# Mutating a minibinder against a Mythimna separata protein

The target is an endonuclease/exonuclease/phosphatase domain-containing protein from Mythimna separata.

Target sequence: MPHLLFLTETQIRCPPDAAYLNYPGYSLEHHFLQRAGVCVYVRNDICCQRLRHLEDPSLSTLWLLVDTGMDKIVYACVYRSHSGDQETTRLFDHLSEAADMALHRHPDAQFVALGDFNACHQDWLFPNQRTDHAGREARNFAVAMGLSQLVKQATRVPDVVGHTANCLDLLLTTDPDRCIVTVSSPIGTSDHCLVKSVSTFSPPDCDSRGERRM

Starting binder sequence: RTKTLAEIEAYFDDALAKVKELLKDHPGEPLDAEIIIVRINAGGALAPDDDPEKAELVREKVQELLSAQ

The two are predicted to dock like this:
Amino acid sequence: MPHLLFLTETQIRCPPDAAYLNYPGYSLEHHFLQRAGVCVYVRNDICCQRLRHLEDPSLSTLWLLVDTGMDKIVYACVYRSHSGDQETTRLFDHLSEAADMALHRHPDAQFVALGDFNACHQDWLFPNQRTDHAGREARNFAVAMGLSQLVKQATRVPDVVGHTANCLDLLLTTDPDRCIVTVSSPIGTSDHCLVKSVSTFSPPDCDSRGERRM
Amino acid sequence: RTKTLAEIEAYFDDALAKVKELLKDHPGEPLDAEIIIVRINAGGALAPDDDPEKAELVREKVQELLSAQ
């Protein structure tokens, strides 16, 4: 049973349309946005807070603070549709602002931005096809925030002859040595893959305080 | 965009198989030193579309994903 299950491209408009998805043992948080949307199931044993003040109603993002007792992890789950250059720039400007606010408030926290960015960069899949505008914006965001991109394989594998596989699902982290990413084969007839992430943190004892700060 | 009930079922059944494979080394123990995250693109499958049969199917399949070990 995962600690967090993120679902992107939910396409649920409002709370009544999500009511049927409630499941005992998990809390469900939703960012409602028609044609986009993100939700997360948080297992009830997780100390977790949604950071709604970092969210923009018009952008498909969902922000969480997980408190493990000794460490904090800020998660931003993102769904970027194939939007134009202006909306893409607006998203990454927002992500930069929100991440700065989060890390200012929680300076020792790990930061993880993950999700469906639909953004191509030559550094993320070898042999690369190309870098698009969204990929350049995503790479610039990662550099500015000191993030490492950990997904190094195709996450979208087209079933159409002549279409190329791409790395479109990203995981960007401040702490690449604490995070392991695994990507599945494509799910069903979808060209999207499942992404698993395992993040480590200091256990709640005295040794855990010094490992990152020694 | 308009997925049949059979396509939705096949999608979630395959997602479940893959979740189980990825979690076999991490059986969902209490949070102690690791946090395990799974991310899935739902592709609009969660929208109820005023179809109670779809809503019931999706609810059951998501429940299976959350209980995967």

Every structure and every effect on binding described here is computed by a prediction model, not measured.

1. The first candidate changes binder Leu66 to Ala in the second helix, where the leucine rests against the target's Leu5, Tyr23, Tyr26 and Tyr41. The modelled interface deteriorates sharply, and the starting design remains the current lead. The binder can no longer be placed reliably, perhaps because alanine is too small to cover this largely aromatic patch.

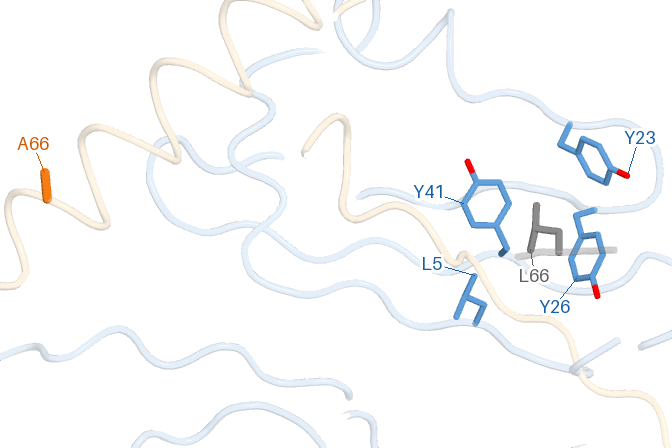
Leu66 to Ala, overlaid on the starting pose, with the old side chain in gray, the new in orange, and target Leu5, Tyr23, Tyr26 and Tyr41 in blue. Only one of the repeated predictions is pictured each time, with dashes for its possible hydrogen bonds; the description keeps to bonds found in a majority of the models.

2. At the same tyrosine-rich patch, the next mutation is binder Leu66 to Phe. The modelled interface improves, making this the current lead. Phenylalanine keeps the leucine's partners and also reaches target Met1, so its broad ring probably covers the patch more fully in this design.

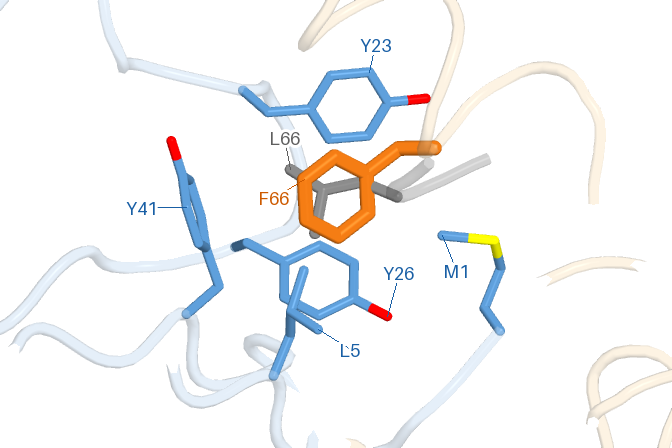
Leu66 to Phe, with target Met1, Leu5, Tyr23, Tyr26 and Tyr41.

3. This candidate pairs Arg39 to Gln in the binder's strand with Val58 to Ala in its second helix. The arginine lies against target Phe6, Leu114 and Gly115, hydrogen-bonds to Thr8 and forms a salt bridge with Asp169, while the valine touches target Tyr20. The calculation strongly disfavors the pair. Glutamine meets target Leu114, Val195 and the Leu170 backbone, and alanine still touches Tyr20. Keeping a polar group among hydrophobic neighbors without the salt bridge may be costly, though the smaller residue at 58 could also contribute.

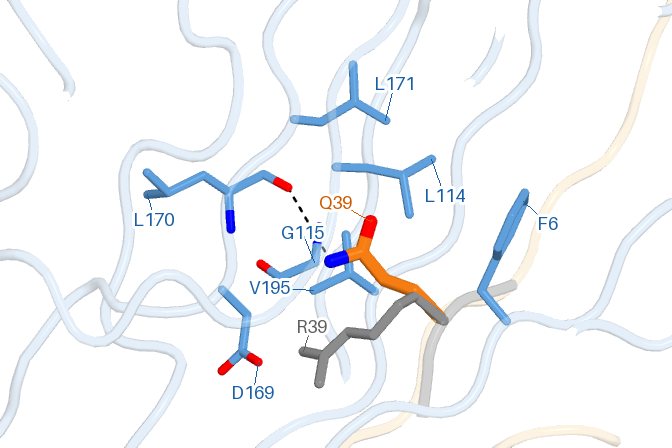
Arg39 to Gln, with target Phe6, Leu114, Asp169, Leu170 and Val195.

4. Two binder loop residues change, Ala33 to Gly and Leu46 to Lys. The alanine shares a backbone hydrogen bond with target Phe201, and the leucine nestles against target Leu7, Thr10 and Leu21. The combination is computed to be highly unfavorable, and no dependable bound arrangement emerges. Lysine may bring charge into a mostly nonpolar site, or glycine may loosen the approach to the strand.

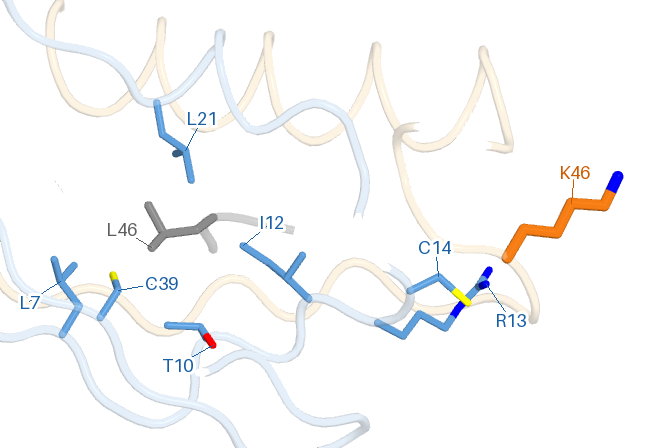
Leu46 to Lys, overlaid on the lead's pose, with target Leu7, Thr10, Ile12 and Leu21.

5. Next come binder Asp32 to Ser and Ile37 to Thr. The loop aspartate only grazes target Phe201, whereas the strand isoleucine sits among target Leu4, Phe6, Tyr75, Leu114 and Ser197. The modelled interface deteriorates severely, leaving the binder's position uncertain. Lost hydrophobic packing and an altered loop are both possible causes, and this pair cannot separate them.

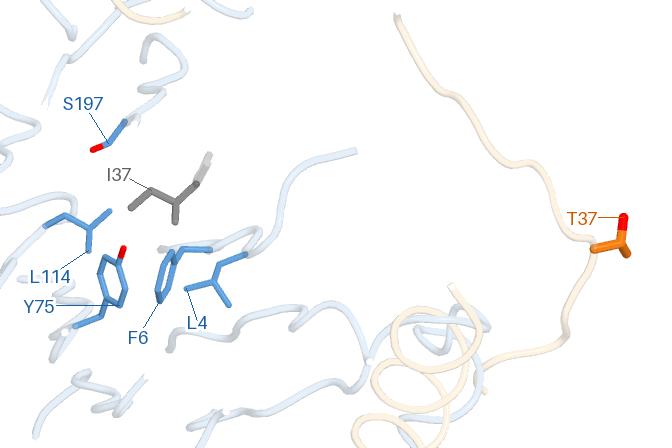
Ile37 to Thr, overlaid on the lead's pose, with target Leu4, Phe6, Tyr75, Leu114 and Ser197.

6. Binder Glu34 to Arg reverses the charge of a strand residue that leans on target Val198. This candidate is heavily disfavored by the calculation. Arginine retains that contact and adds target Thr200, but elsewhere binder Lys18 loses its hydrogen bond to target Ser185, and binder Val19 parts from target Leu194. The local contacts do not explain so large a setback.

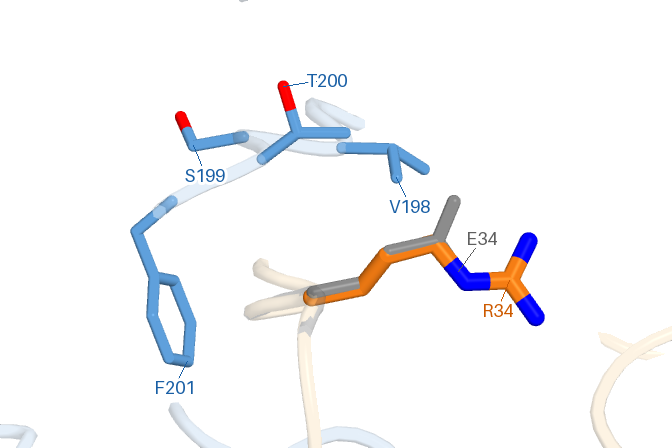
Glu34 to Arg, with target Val198, Ser199, Thr200 and Phe201.

7. Binder Arg39 to Leu comes with Val62 to Met. The arginine holds the salt bridge to target Asp169, and the valine, on the second helix, only brushes target Leu21, Tyr23 and Tyr41. The pair is computed to be favorable and joins Phe66 in the current lead. Leucine gives up the salt bridge and fits against target Phe6, Leu114, Gly115 and Val195, while methionine settles onto target Tyr41. Better nonpolar packing is a plausible reason, though neither mutation can be credited alone.

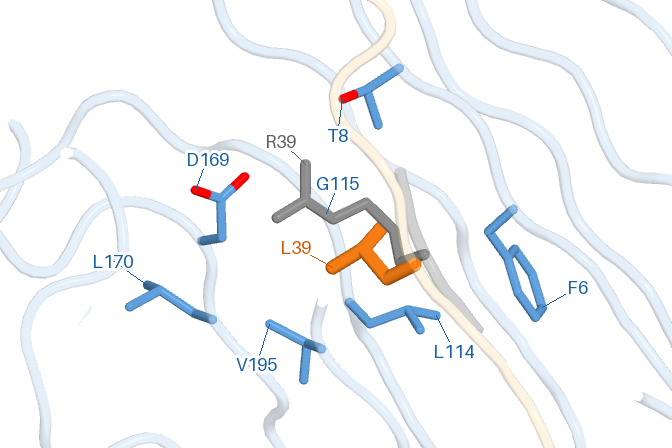
Arg39 to Leu, with target Phe6, Leu114, Gly115, Asp169 and Val195.

8. Binder Pro48 to Phe alters a loop residue lying against target Tyr20. The modelled interface deteriorates. Phenylalanine touches the same tyrosine, but nearby binder Leu46 trades target Leu7 and Thr10 for Leu21. Proline's rigidity may help hold the loop in a shape that seats this leucine well.

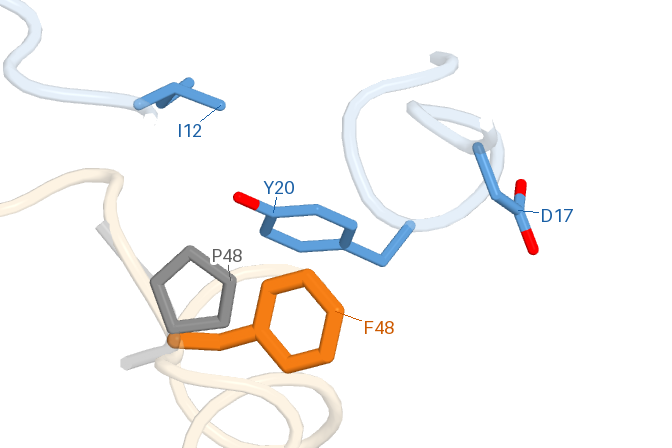
Pro48 to Phe, with target Ile12, Asp17 and Tyr20.

9. This candidate combines binder Ala42 to Ile and Phe66 to His. The alanine, just past the strand, bonds backbone to backbone with target Thr8, and the phenylalanine covers the tyrosine patch. The calculation disfavors the result by a wide margin. Isoleucine keeps the backbone bond and adds contact with target Leu7 and Thr10, while histidine leaves the patch to hydrogen-bond with the backbone of target Asn22. The more polar ring probably suits the patch poorly, although bulk at 42 may share the blame.

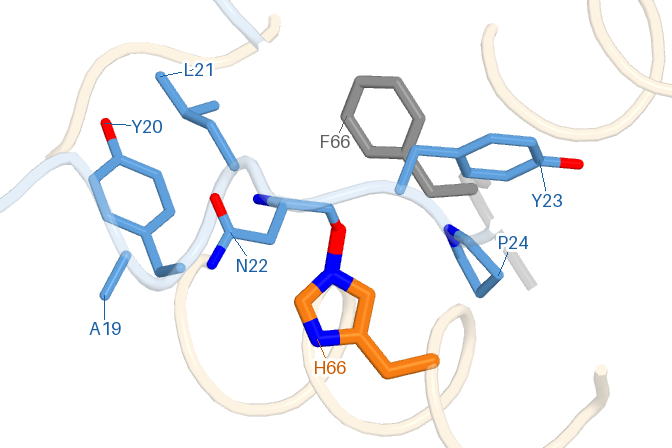
Phe66 to His, with the earlier binder overlaid on the new pose, near target Tyr20, Asn22 and Tyr23.

10. Binder Ala42 to Phe now changes only the backbone partner of target Thr8. It is computed to be unfavorable. The ring reaches target Leu7 and the Thr8 bond survives, but binder Gly43 loses its backbone hydrogen bond to target Glu9. A large side chain here seems to disturb the loop more than its packing repays.

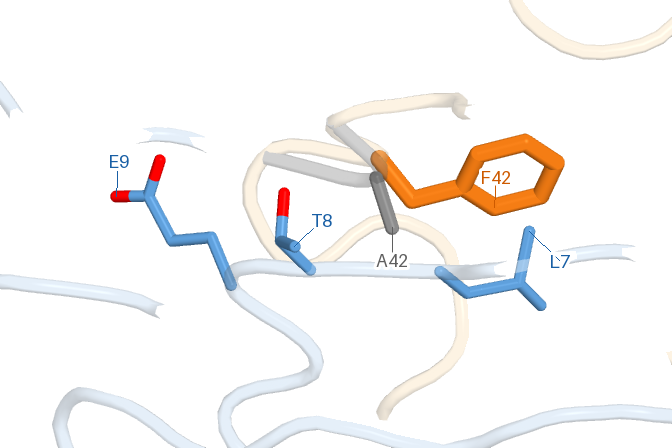
Ala42 to Phe, with target Leu7, Thr8 and Glu9.

11. Binder Leu39 to Val shortens the side chain facing target Phe6, Leu114, Gly115 and Val195. The modelled interface is essentially unchanged, and the current lead keeps leucine. Valine still contacts Phe6 and Leu114 and preserves the backbone bond to Val195, suggesting that a smaller hydrophobic residue is enough.

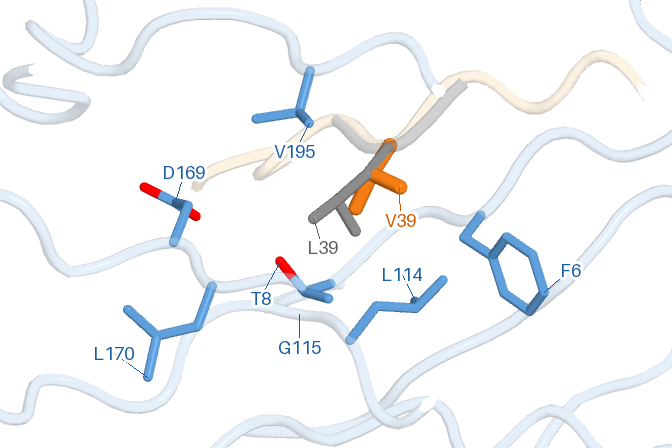
Leu39 to Val, with target Phe6, Leu114, Gly115 and Val195.

12. Binder Phe66 to Leu restores the original residue where the ring touches target Met1, Leu5 and the tyrosines. The calculation has no real preference, so phenylalanine stays. Leucine loses Met1 and Leu5 but holds Tyr23, Tyr26 and Tyr41. The ring's earlier advantage apparently depends on context, perhaps because binder Met62 now helps cover the patch.

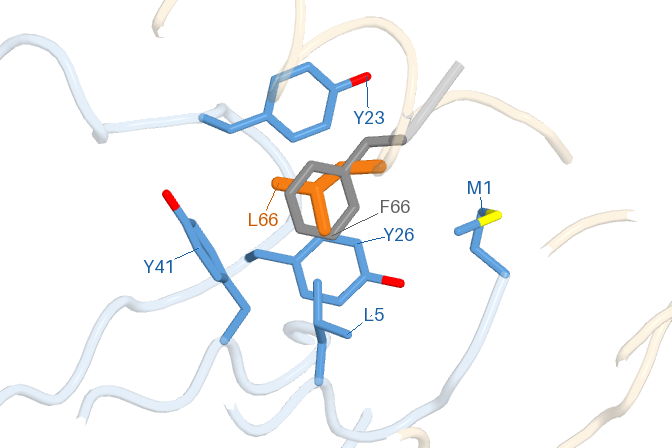
Phe66 to Leu, with target Met1, Leu5, Tyr23, Tyr26 and Tyr41.

13. Two binder strand residues change, Ile35 to Leu and Ile37 to Thr. The first touches target Phe201, and the second target Leu4, Phe6, Tyr75 and Ser197. The pair is computed to be about neutral and is not carried forward. Leucine adds target His3 and Tyr75, while threonine keeps most of the old packing and gains a hydrogen bond to Ser197. Threonine is therefore tolerated in this setting, and the contrast with candidate 5 could reflect either partner mutation or the changed lead.

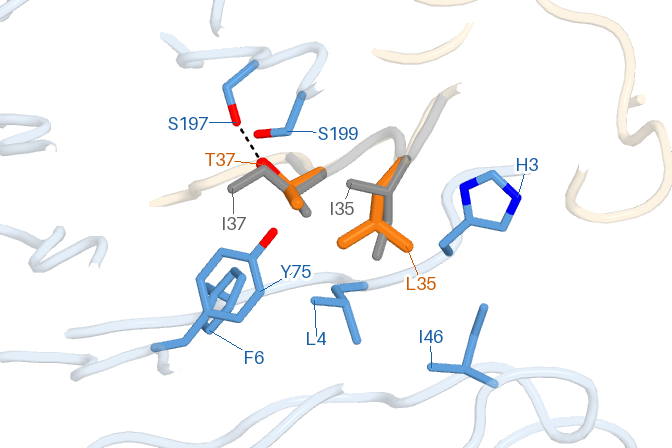
Ile35 to Leu and Ile37 to Thr, with target His3, Leu4, Phe6, Tyr75 and Ser197.

14. Binder Ala33 to Asn replaces the loop residue whose backbone pairs with target Phe201. The modelled interface holds steady, and alanine is retained. Asparagine makes the same bond and adds no contact, as might be expected where the main chain does the work.

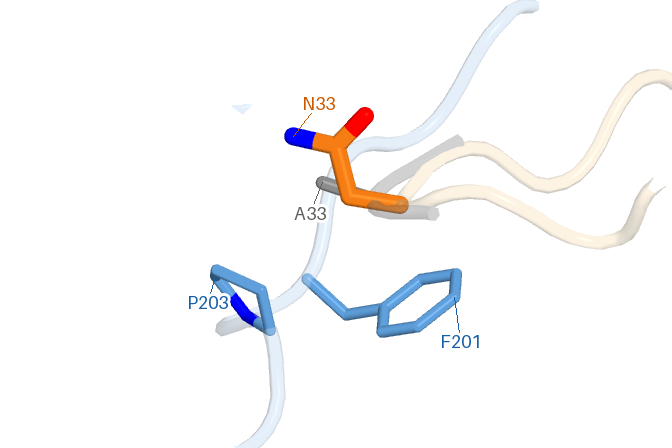
Ala33 to Asn, with target Phe201 and Pro203.

15. Binder Asp50 to Gly is combined with Phe66 to Leu. The loop aspartate forms a salt bridge with target Arg13, and the phenylalanine spans the tyrosine patch. The calculation neither favors nor disfavors the pair, so the current lead stands. Glycine has no lasting contact with the target, and leucine again touches the tyrosines. Since Phe66 to Leu was neutral alone, the salt bridge appears to contribute little.

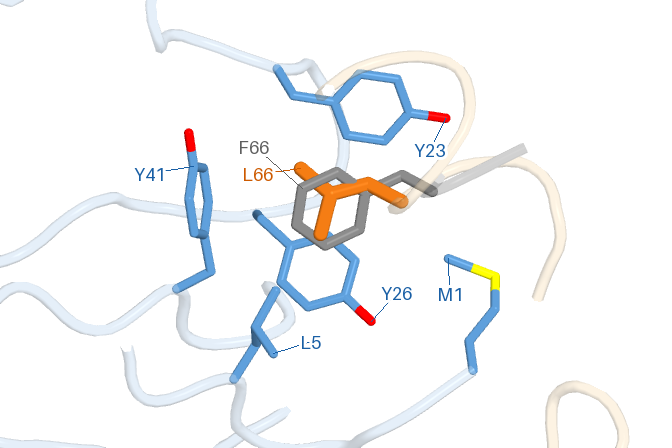
Phe66 to Leu, beside target Met1, Leu5, Tyr23, Tyr26 and Tyr41.

The best design overall is candidate 7, which carries Arg39 to Leu, Val62 to Met and Leu66 to Phe. The calculation strongly favors it over the starting binder, and its interface is predicted with confidence.

Final binder sequence: RTKTLAEIEAYFDDALAKVKELLKDHPGEPLDAEIIIVLINAGGALAPDDDPEKAELVREKMQELFSAQ

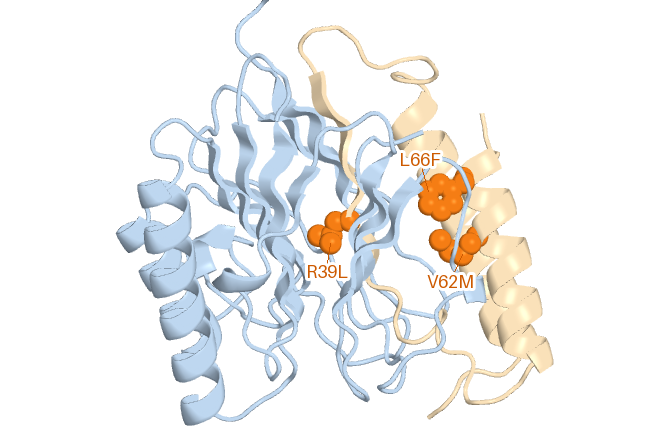
The final complex, with the target in pale blue, the binder in pale orange and the side chains that differ from the start as orange spheres.

The predictions favor a binder built around a strand, residues 34 to 41, whose backbone pairs with two target segments, His3 to Thr8 and Val195 to Ser199. Its side chains are mostly hydrophobic. Leucine or valine suits binder position 39, against target Phe6 and Leu114, with no need for a salt bridge to Asp169. Isoleucine is the safer choice at 37, where threonine is tolerated in only one of two settings.

On the binder's second helix, the predictions favor phenylalanine or leucine at 66 to cover target Tyr23, Tyr26 and Tyr41, with Met62 alongside. In the preceding loop they favor keeping Ala42 small and Pro48 rigid, and probably Leu46 nonpolar. The side chains at binder positions 33 and 50 look more forgiving.

The binder mutations computed to be unfavorable on their own are alanine at 66, arginine at 34 and phenylalanine at 42 or 48. Glutamine at 39, lysine at 46 and histidine at 66 also deserve caution, as each puts a polar group at a largely hydrophobic site, although each is disfavored here only as part of a pair.